The target is dUTP diphosphatase.

Target sequence: MITAGHIKSLLELQKATNVAYFGEEWKNVWSQNAVINSIYREWAEFLDETSRDWKVYGNDVGFHHANAVYELVDVVHFMLCFILMDRTKGEIEEEFEILGGREFTPSALGAVGHRGVTYRLGQFMNEPCVENLMFFLSDACSYMEIDIETYMLAHKRKNDRNRLRAAGGADYDKSAETPLTLEF

Starting minibinder sequence: MEMIEFLKRLIRKHVADLLYFTDDFDEVFELVLRYIRALSEDNGATEEEFEELYRFLEEQVEEAKAAR

Co-folded model of the target and the binder:
């Protein structure tokens, strides 16, 4: 079951990563428009990995489970950035006070397939907050048939690779990377 | 916020959300009822609290029907 505690951990991880890349003034490097467009760009990549469920025509129709989960991680990475940019620390803290330790059962929109998850993304883009991220992630995990603990492990693994890439700078050899798996 | 008011807010939200996908009010009712039954168990709602949520769901679906 997803909790507000899971999102709190992801926000903390994301802030630490942004500070590691760009320093304490990391918000000055990003525009809100750049974050918004990055969410949509990564969402399009997720759709490409799940094309079996929406694409009527074309040669590259498929469903690539591990790849799709890691594209979902990239989407959530920028969703976390959006929350951190759109909301004050106090507003985020107030939201966690309201949500407390309440558990979110996966909603029926996950059962509607990727259309339901797409709908949740739209709700988050309209109001970027912890609760709407919890609904999105809960329905996305249900659609992908993974539990929240598998998602958290995948998110950390991708974050570690992204930090490795940043540490290497121009000398980093992306062609030497092995594909990320869901084996933990 | 009290648990009951939190769950009523989720009922309103999910009735509206599901009506984006379907015009079948009986399907909306059944899907939201299944959802709030699971949430009620997870949050330790009493039988009396669940009955209050059931009636609230009935009201929300009837209001949505009248608005169409």

All structures and changes in binding described here are computational predictions, unconfirmed by measurement.

## Variant 1: position 21

Applied to the starting binder, tyrosine in place of Phe21 is predicted to disfavor binding. Phe21, on helix 1, lies against target Leu109, Val112, Arg115 and Tyr119. The variant yields no reliable pose, but an added hydroxyl plausibly suits this largely nonpolar patch poorly.

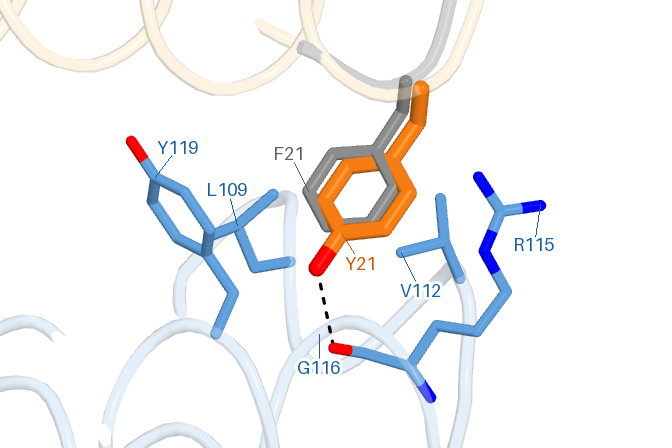
Tyrosine (orange) in place of binder Phe21 (gray), with target Leu109, Val112, Arg115 and Tyr119 (blue). Throughout, dashed lines are the polar contacts of just the one model drawn; the discussion ignores those that don't recur across predictions.

## Variant 2: position 3

The binder bearing glutamine in place of Met3 is expected to stick about as well as the running best. Either side chain only grazes target Arg102 from helix 1, so little seems to depend on it. Met3 stays.

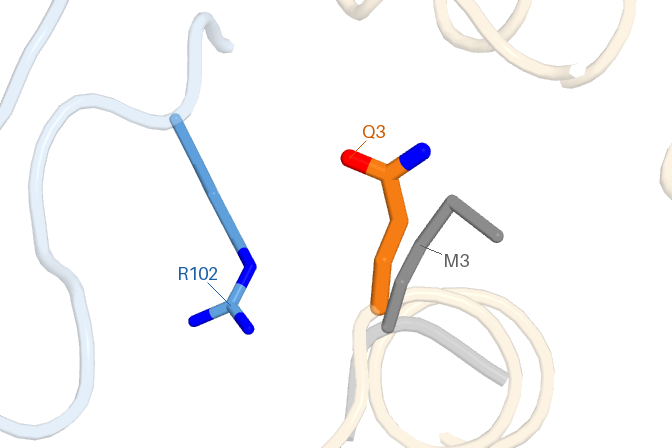
Glutamine in place of binder Met3, with target Arg102.

## Variant 3: positions 9, 16 and 17

It seems from the modelling that lysine in place of Arg9, threonine in place of Ala16 and leucine in place of Asp17 are together highly unfavorable to binding. On helix 1, Arg9 pairs with target Glu131, while Ala16 has no steady partner. Asp17 forms a salt bridge with target Arg120 and hydrogen bonds with target Tyr119 and Gln123. Leucine can make none of these bonds and is a likely culprit, though it is not tested alone and the variant's pose is uncertain.

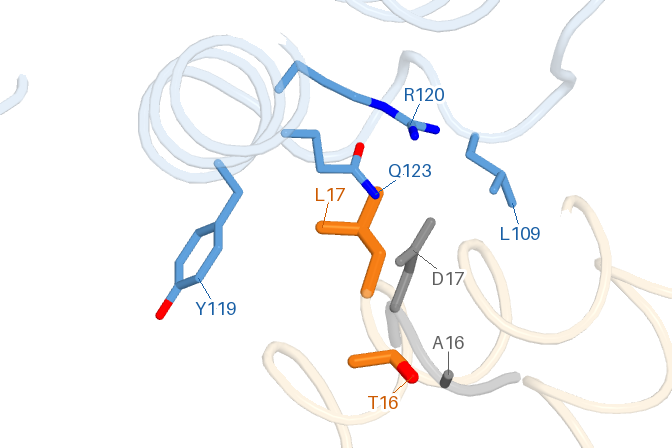
Leucine and threonine in place of binder Asp17 and Ala16, with target Leu109, Tyr119, Arg120 and Gln123.

## Variant 4: positions 6, 9 and 20

Applied to the running best, methionine in place of Phe6, histidine in place of Arg9 and glutamate in place of Tyr20 strongly disfavor predicted binding. The original helix 1 residues meet the target at Arg102 and Phe104, at Glu131, and at Tyr119, respectively. No dependable pose emerges, and the costs of removing two aromatic rings and a salt-bridging arginine cannot be separated.

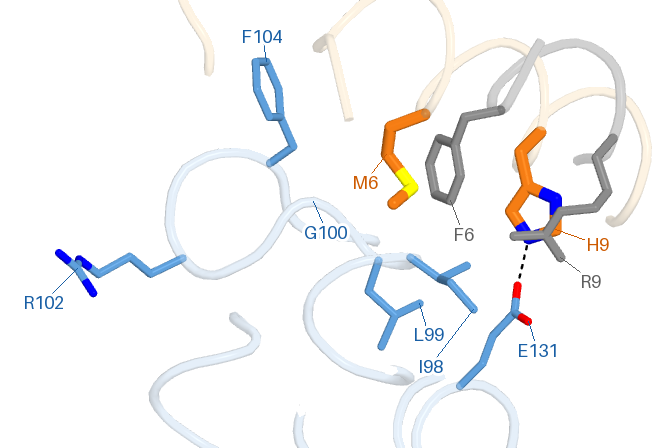
Methionine and histidine in place of binder Phe6 and Arg9, with target Arg102, Phe104 and Glu131.

## Variant 5: position 21

The binder bearing arginine in place of Phe21 is predicted to stick far worse than the running best. Its placement is uncertain, but a positive charge is probably unwelcome beside the target's nonpolar Leu109 and Val112 and its like-charged Arg115.

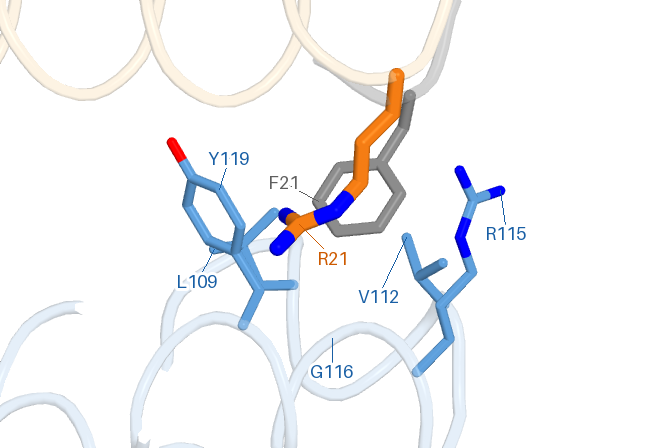
Arginine in place of binder Phe21, overlaid on the earlier pose, with target Leu109, Val112, Arg115 and Tyr119.

## Variant 6: position 31

Glutamine in place of Leu31 seems favorable to computed binding, and this variant becomes the running best. Both side chains only brush target Ala108 from helix 2, so the local contacts do not explain the gain. Elsewhere, binder Phe6 now reaches target Leu99.

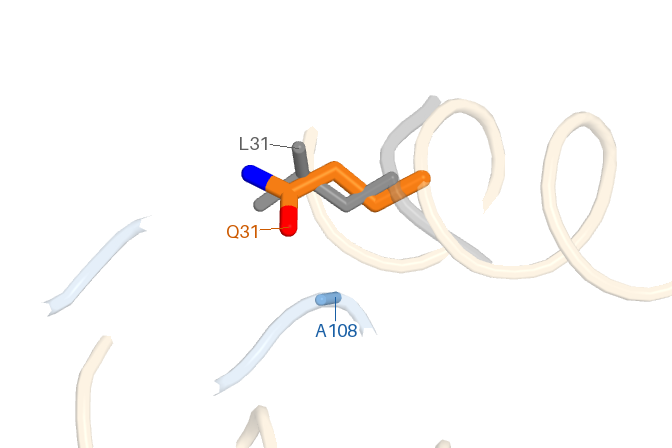
Glutamine in place of binder Leu31, with target Ala108.

## Variant 7: position 21

Applied to the running best, valine in place of Phe21 is predicted to disfavor binding sharply. No trustworthy pose results. Although nonpolar, valine is probably too short to span the target surface between Leu109 and Tyr119.

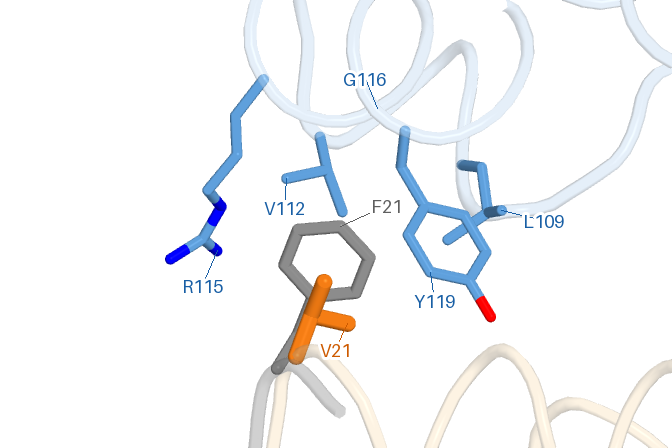
Valine in place of binder Phe21, with target Leu109, Val112, Arg115 and Tyr119.

## Variant 8: position 21

The binder bearing leucine in place of Phe21 is expected to stick worse than the running best. Leucine still touches target Leu109 and Arg115, with a backbone hydrogen bond to the latter, but misses Val112 and Tyr119. Binder Phe6 also loses target Leu99. Since leucine and tyrosine cost less than valine or arginine, both bulk and nonpolar character appear to matter.

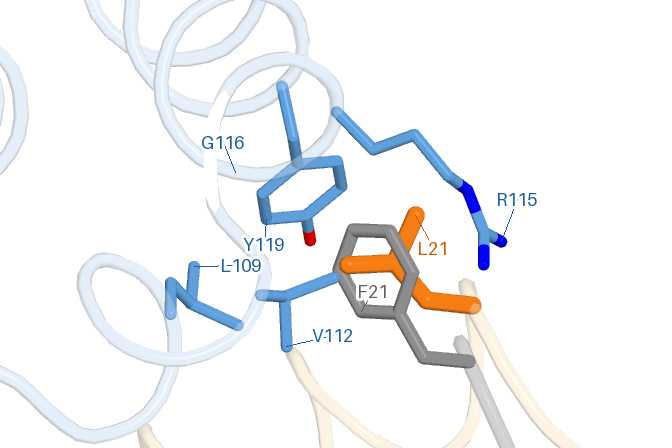
Leucine in place of binder Phe21, with target Leu109, Val112, Arg115 and Tyr119.

## Variant 9: position 14

It seems that asparagine in place of His14 is unfavorable to modelled binding. This helix 1 position trades contact with target Phe135 for hydrogen bonds to the backbone of target Pro106 and Ala108. These apparently do not make up for the packing of the histidine ring.

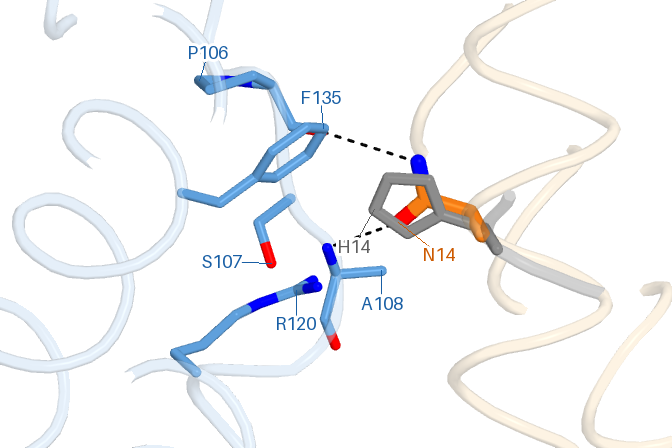
Asparagine in place of binder His14, with target Pro106, Ala108, Arg120 and Phe135.

## Variant 10: position 17

Applied to the running best, alanine in place of Asp17 disfavors predicted binding. Alanine still touches target Tyr119 but loses the salt bridge and hydrogen bonds. The pose shifts: binder Met1 releases target Arg102, and binder Phe6 leaves target Arg102 and Phe104 for Ile98. New salt bridges from binder Arg9 and Lys13 to target Glu127 appear insufficient to compensate.

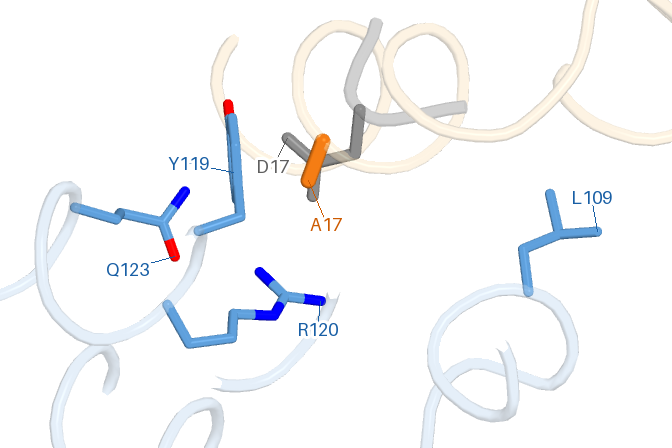
Alanine in place of binder Asp17, with target Leu109, Tyr119, Arg120 and Gln123.

## Variant 11: position 17

The binder bearing histidine in place of Asp17 is predicted to stick worse than the running best. Histidine hydrogen-bonds to target Arg120 and Asp139 but gives up the salt bridge and the bonds to target Tyr119 and Gln123. The pose shifts again, costing contacts with target Arg102 and Phe104, which suggests that the carboxylate helps position helix 1.

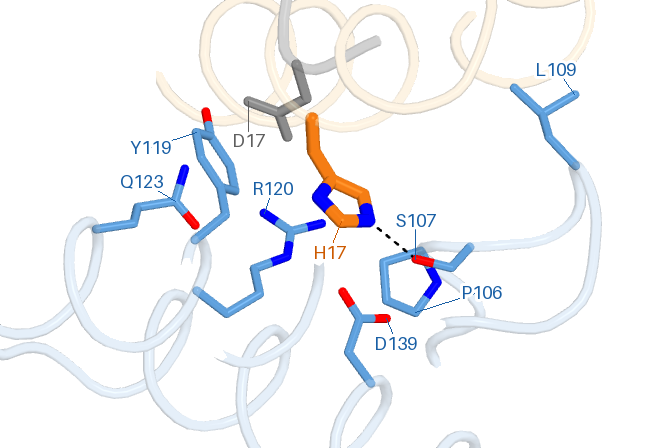
Histidine in place of binder Asp17, with target Tyr119, Arg120, Gln123 and Asp139.

## Variant 12: positions 9, 17 and 20

Tryptophan in place of Arg9, serine in place of Asp17 and threonine in place of Tyr20 together seem very unfavorable to computed binding. They remove the charges that pair with target Glu131 and Arg120 and the ring resting on target Tyr119. The variant cannot be placed reliably, and any of these losses may contribute.

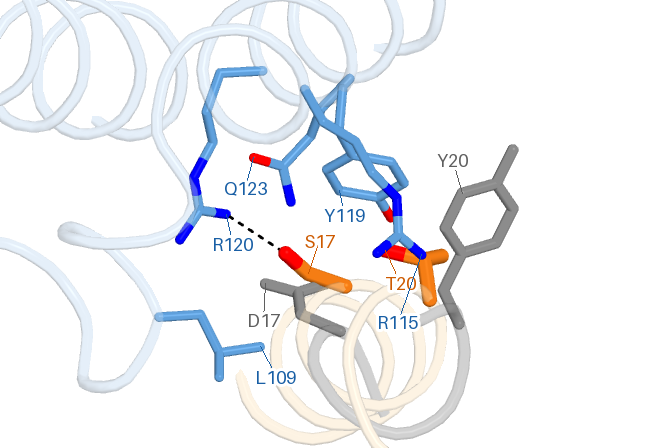
Serine and threonine in place of binder Asp17 and Tyr20, with target Tyr119, Arg120 and Gln123.

## Variant 13: position 6

Applied to the running best, glutamine in place of Phe6 is predicted to disfavor binding greatly. The ring nestles among target Leu99, Arg102 and Phe104, whereas glutamine reaches only target Ile98. Binder Met1 and Tyr35 also lose target Arg102 and Thr105, respectively. A polar amide probably cannot replace the ring's broad nonpolar face.

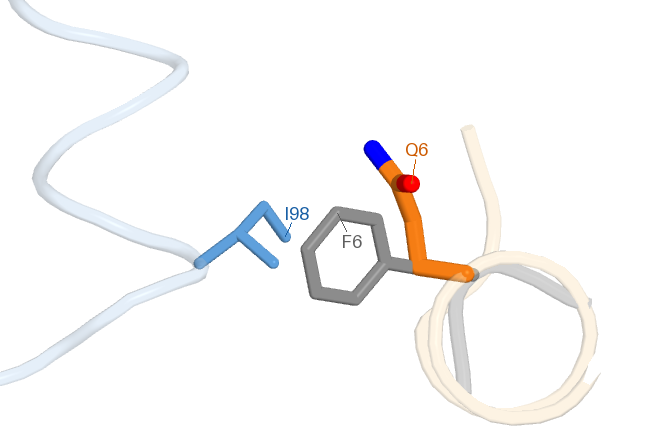
Glutamine in place of binder Phe6, with target Ile98 and the earlier binder overlaid on the new pose.

## Variant 14: positions 9, 39 and 42

The binder bearing lysine in place of Arg9, phenylalanine in place of Leu39 and asparagine in place of Asp42 is expected to stick far better than the running best, and replaces it. Lys9 keeps the salt bridge to target Glu131. On helix 2, Phe39 retains target Phe104 but not Thr105, while Asn42 touches target Met1 and removes a negative charge beside target Glu103. Binder Met3 and Asn43 gain contact with target Arg102, and binder Tyr35 with target Pro106. Reduced repulsion and aromatic packing are both plausible causes, but no substitution is isolated.

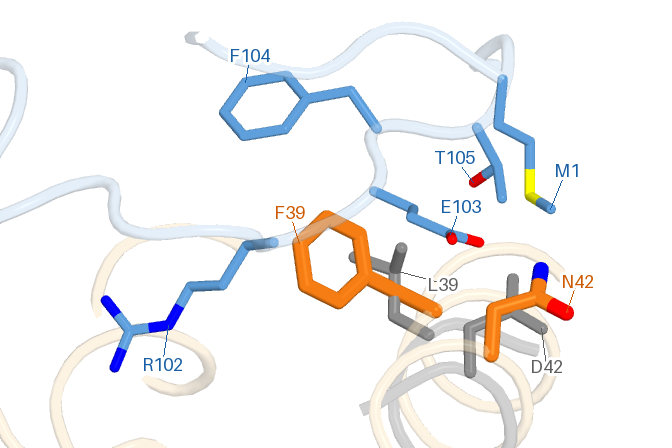
Phenylalanine and asparagine in place of binder Leu39 and Asp42, with target Met1, Glu103, Phe104 and Thr105.

## Variant 15: position 35

It seems that glutamate in place of Tyr35 is strongly unfavorable to predicted binding. From helix 2, the tyrosine covers the target loop at Thr105, Pro106 and Ser107. Glutamate keeps only Ser107 and adds a hydrogen bond to the backbone of target Ala108. Among other rearrangements, binder His14 loses its hydrogen bond to target Arg120. The loop probably prefers a flat ring to a carboxylate.

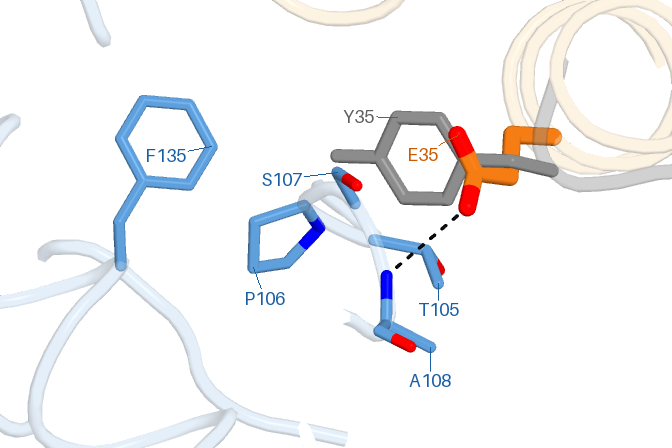
Glutamate in place of binder Tyr35, with target Thr105, Pro106, Ser107 and Ala108.

## Variant 16: position 53

Applied to the running best, alanine in place of Leu53 favors predicted binding and is carried forward. This helix 3 position has no steady target contact before or after, so the effect is presumably indirect. Binder Met1 gains target Ile98 and binder Phe39 gains target Arg102, while binder Met3 and Tyr35 lose target Arg102 and Thr105, respectively. These exchanges do not clearly explain the result.

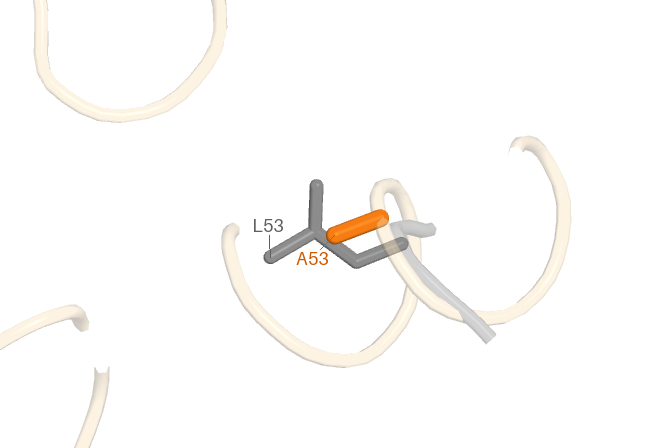
Alanine in place of binder Leu53, with no target residue near enough to draw.

## Variant 17: position 42

The binder bearing isoleucine in place of Asn42 is predicted to stick about as well as the running best. Isoleucine keeps target Met1 and adds Glu103, and binder Tyr35 regains target Thr105. Either uncharged side chain seems acceptable here, and Asn42 stays.

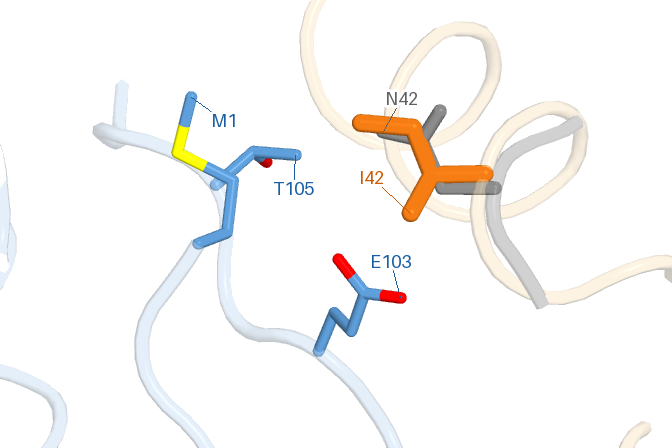
Isoleucine in place of binder Asn42, with target Met1, Glu103 and Thr105.

## Overall best design

Variant 16 is the overall best and is predicted to bind far better than the start. It carries the new residues Lys9, Gln31, Phe39, Asn42 and Ala53.

Final sequence: MEMIEFLKKLIRKHVADLLYFTDDFDEVFEQVLRYIRAFSENNGATEEEFEEAYRFLEEQVEEAKAAR

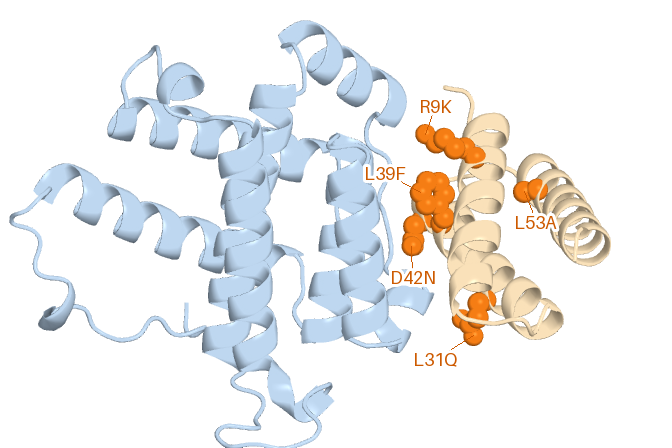
The final complex, with the target pale blue, the binder pale orange and side chains that differ from the start as orange spheres.

## What the predictions favor

The predictions favor aromatic anchors on the binder: Phe6 against target Leu99, Arg102 and Phe104; Phe21 against target Leu109, Val112, Arg115 and Tyr119; and Tyr35 over target Pro106 and Ser107. They also favor binder Asp17, whose carboxylate engages target Tyr119, Arg120 and Gln123, and binder His14 beside target Phe135.

Evidence from combined substitutions is weaker, but is consistent with a positive residue at binder position 9, rings at 20 and 39, and an uncharged residue at 42 near target Glu103. Binder Gln31 and Ala53 each improve predicted binding with little or no direct contact.

The changes to avoid in the binder are smaller or more polar residues at 21, polar nonaromatic replacements for the rings at 6, 14 and 35, and loss of the negative charge at 17. In these models, new hydrogen bonds do not repay the loss of a well-placed ring or carboxylate.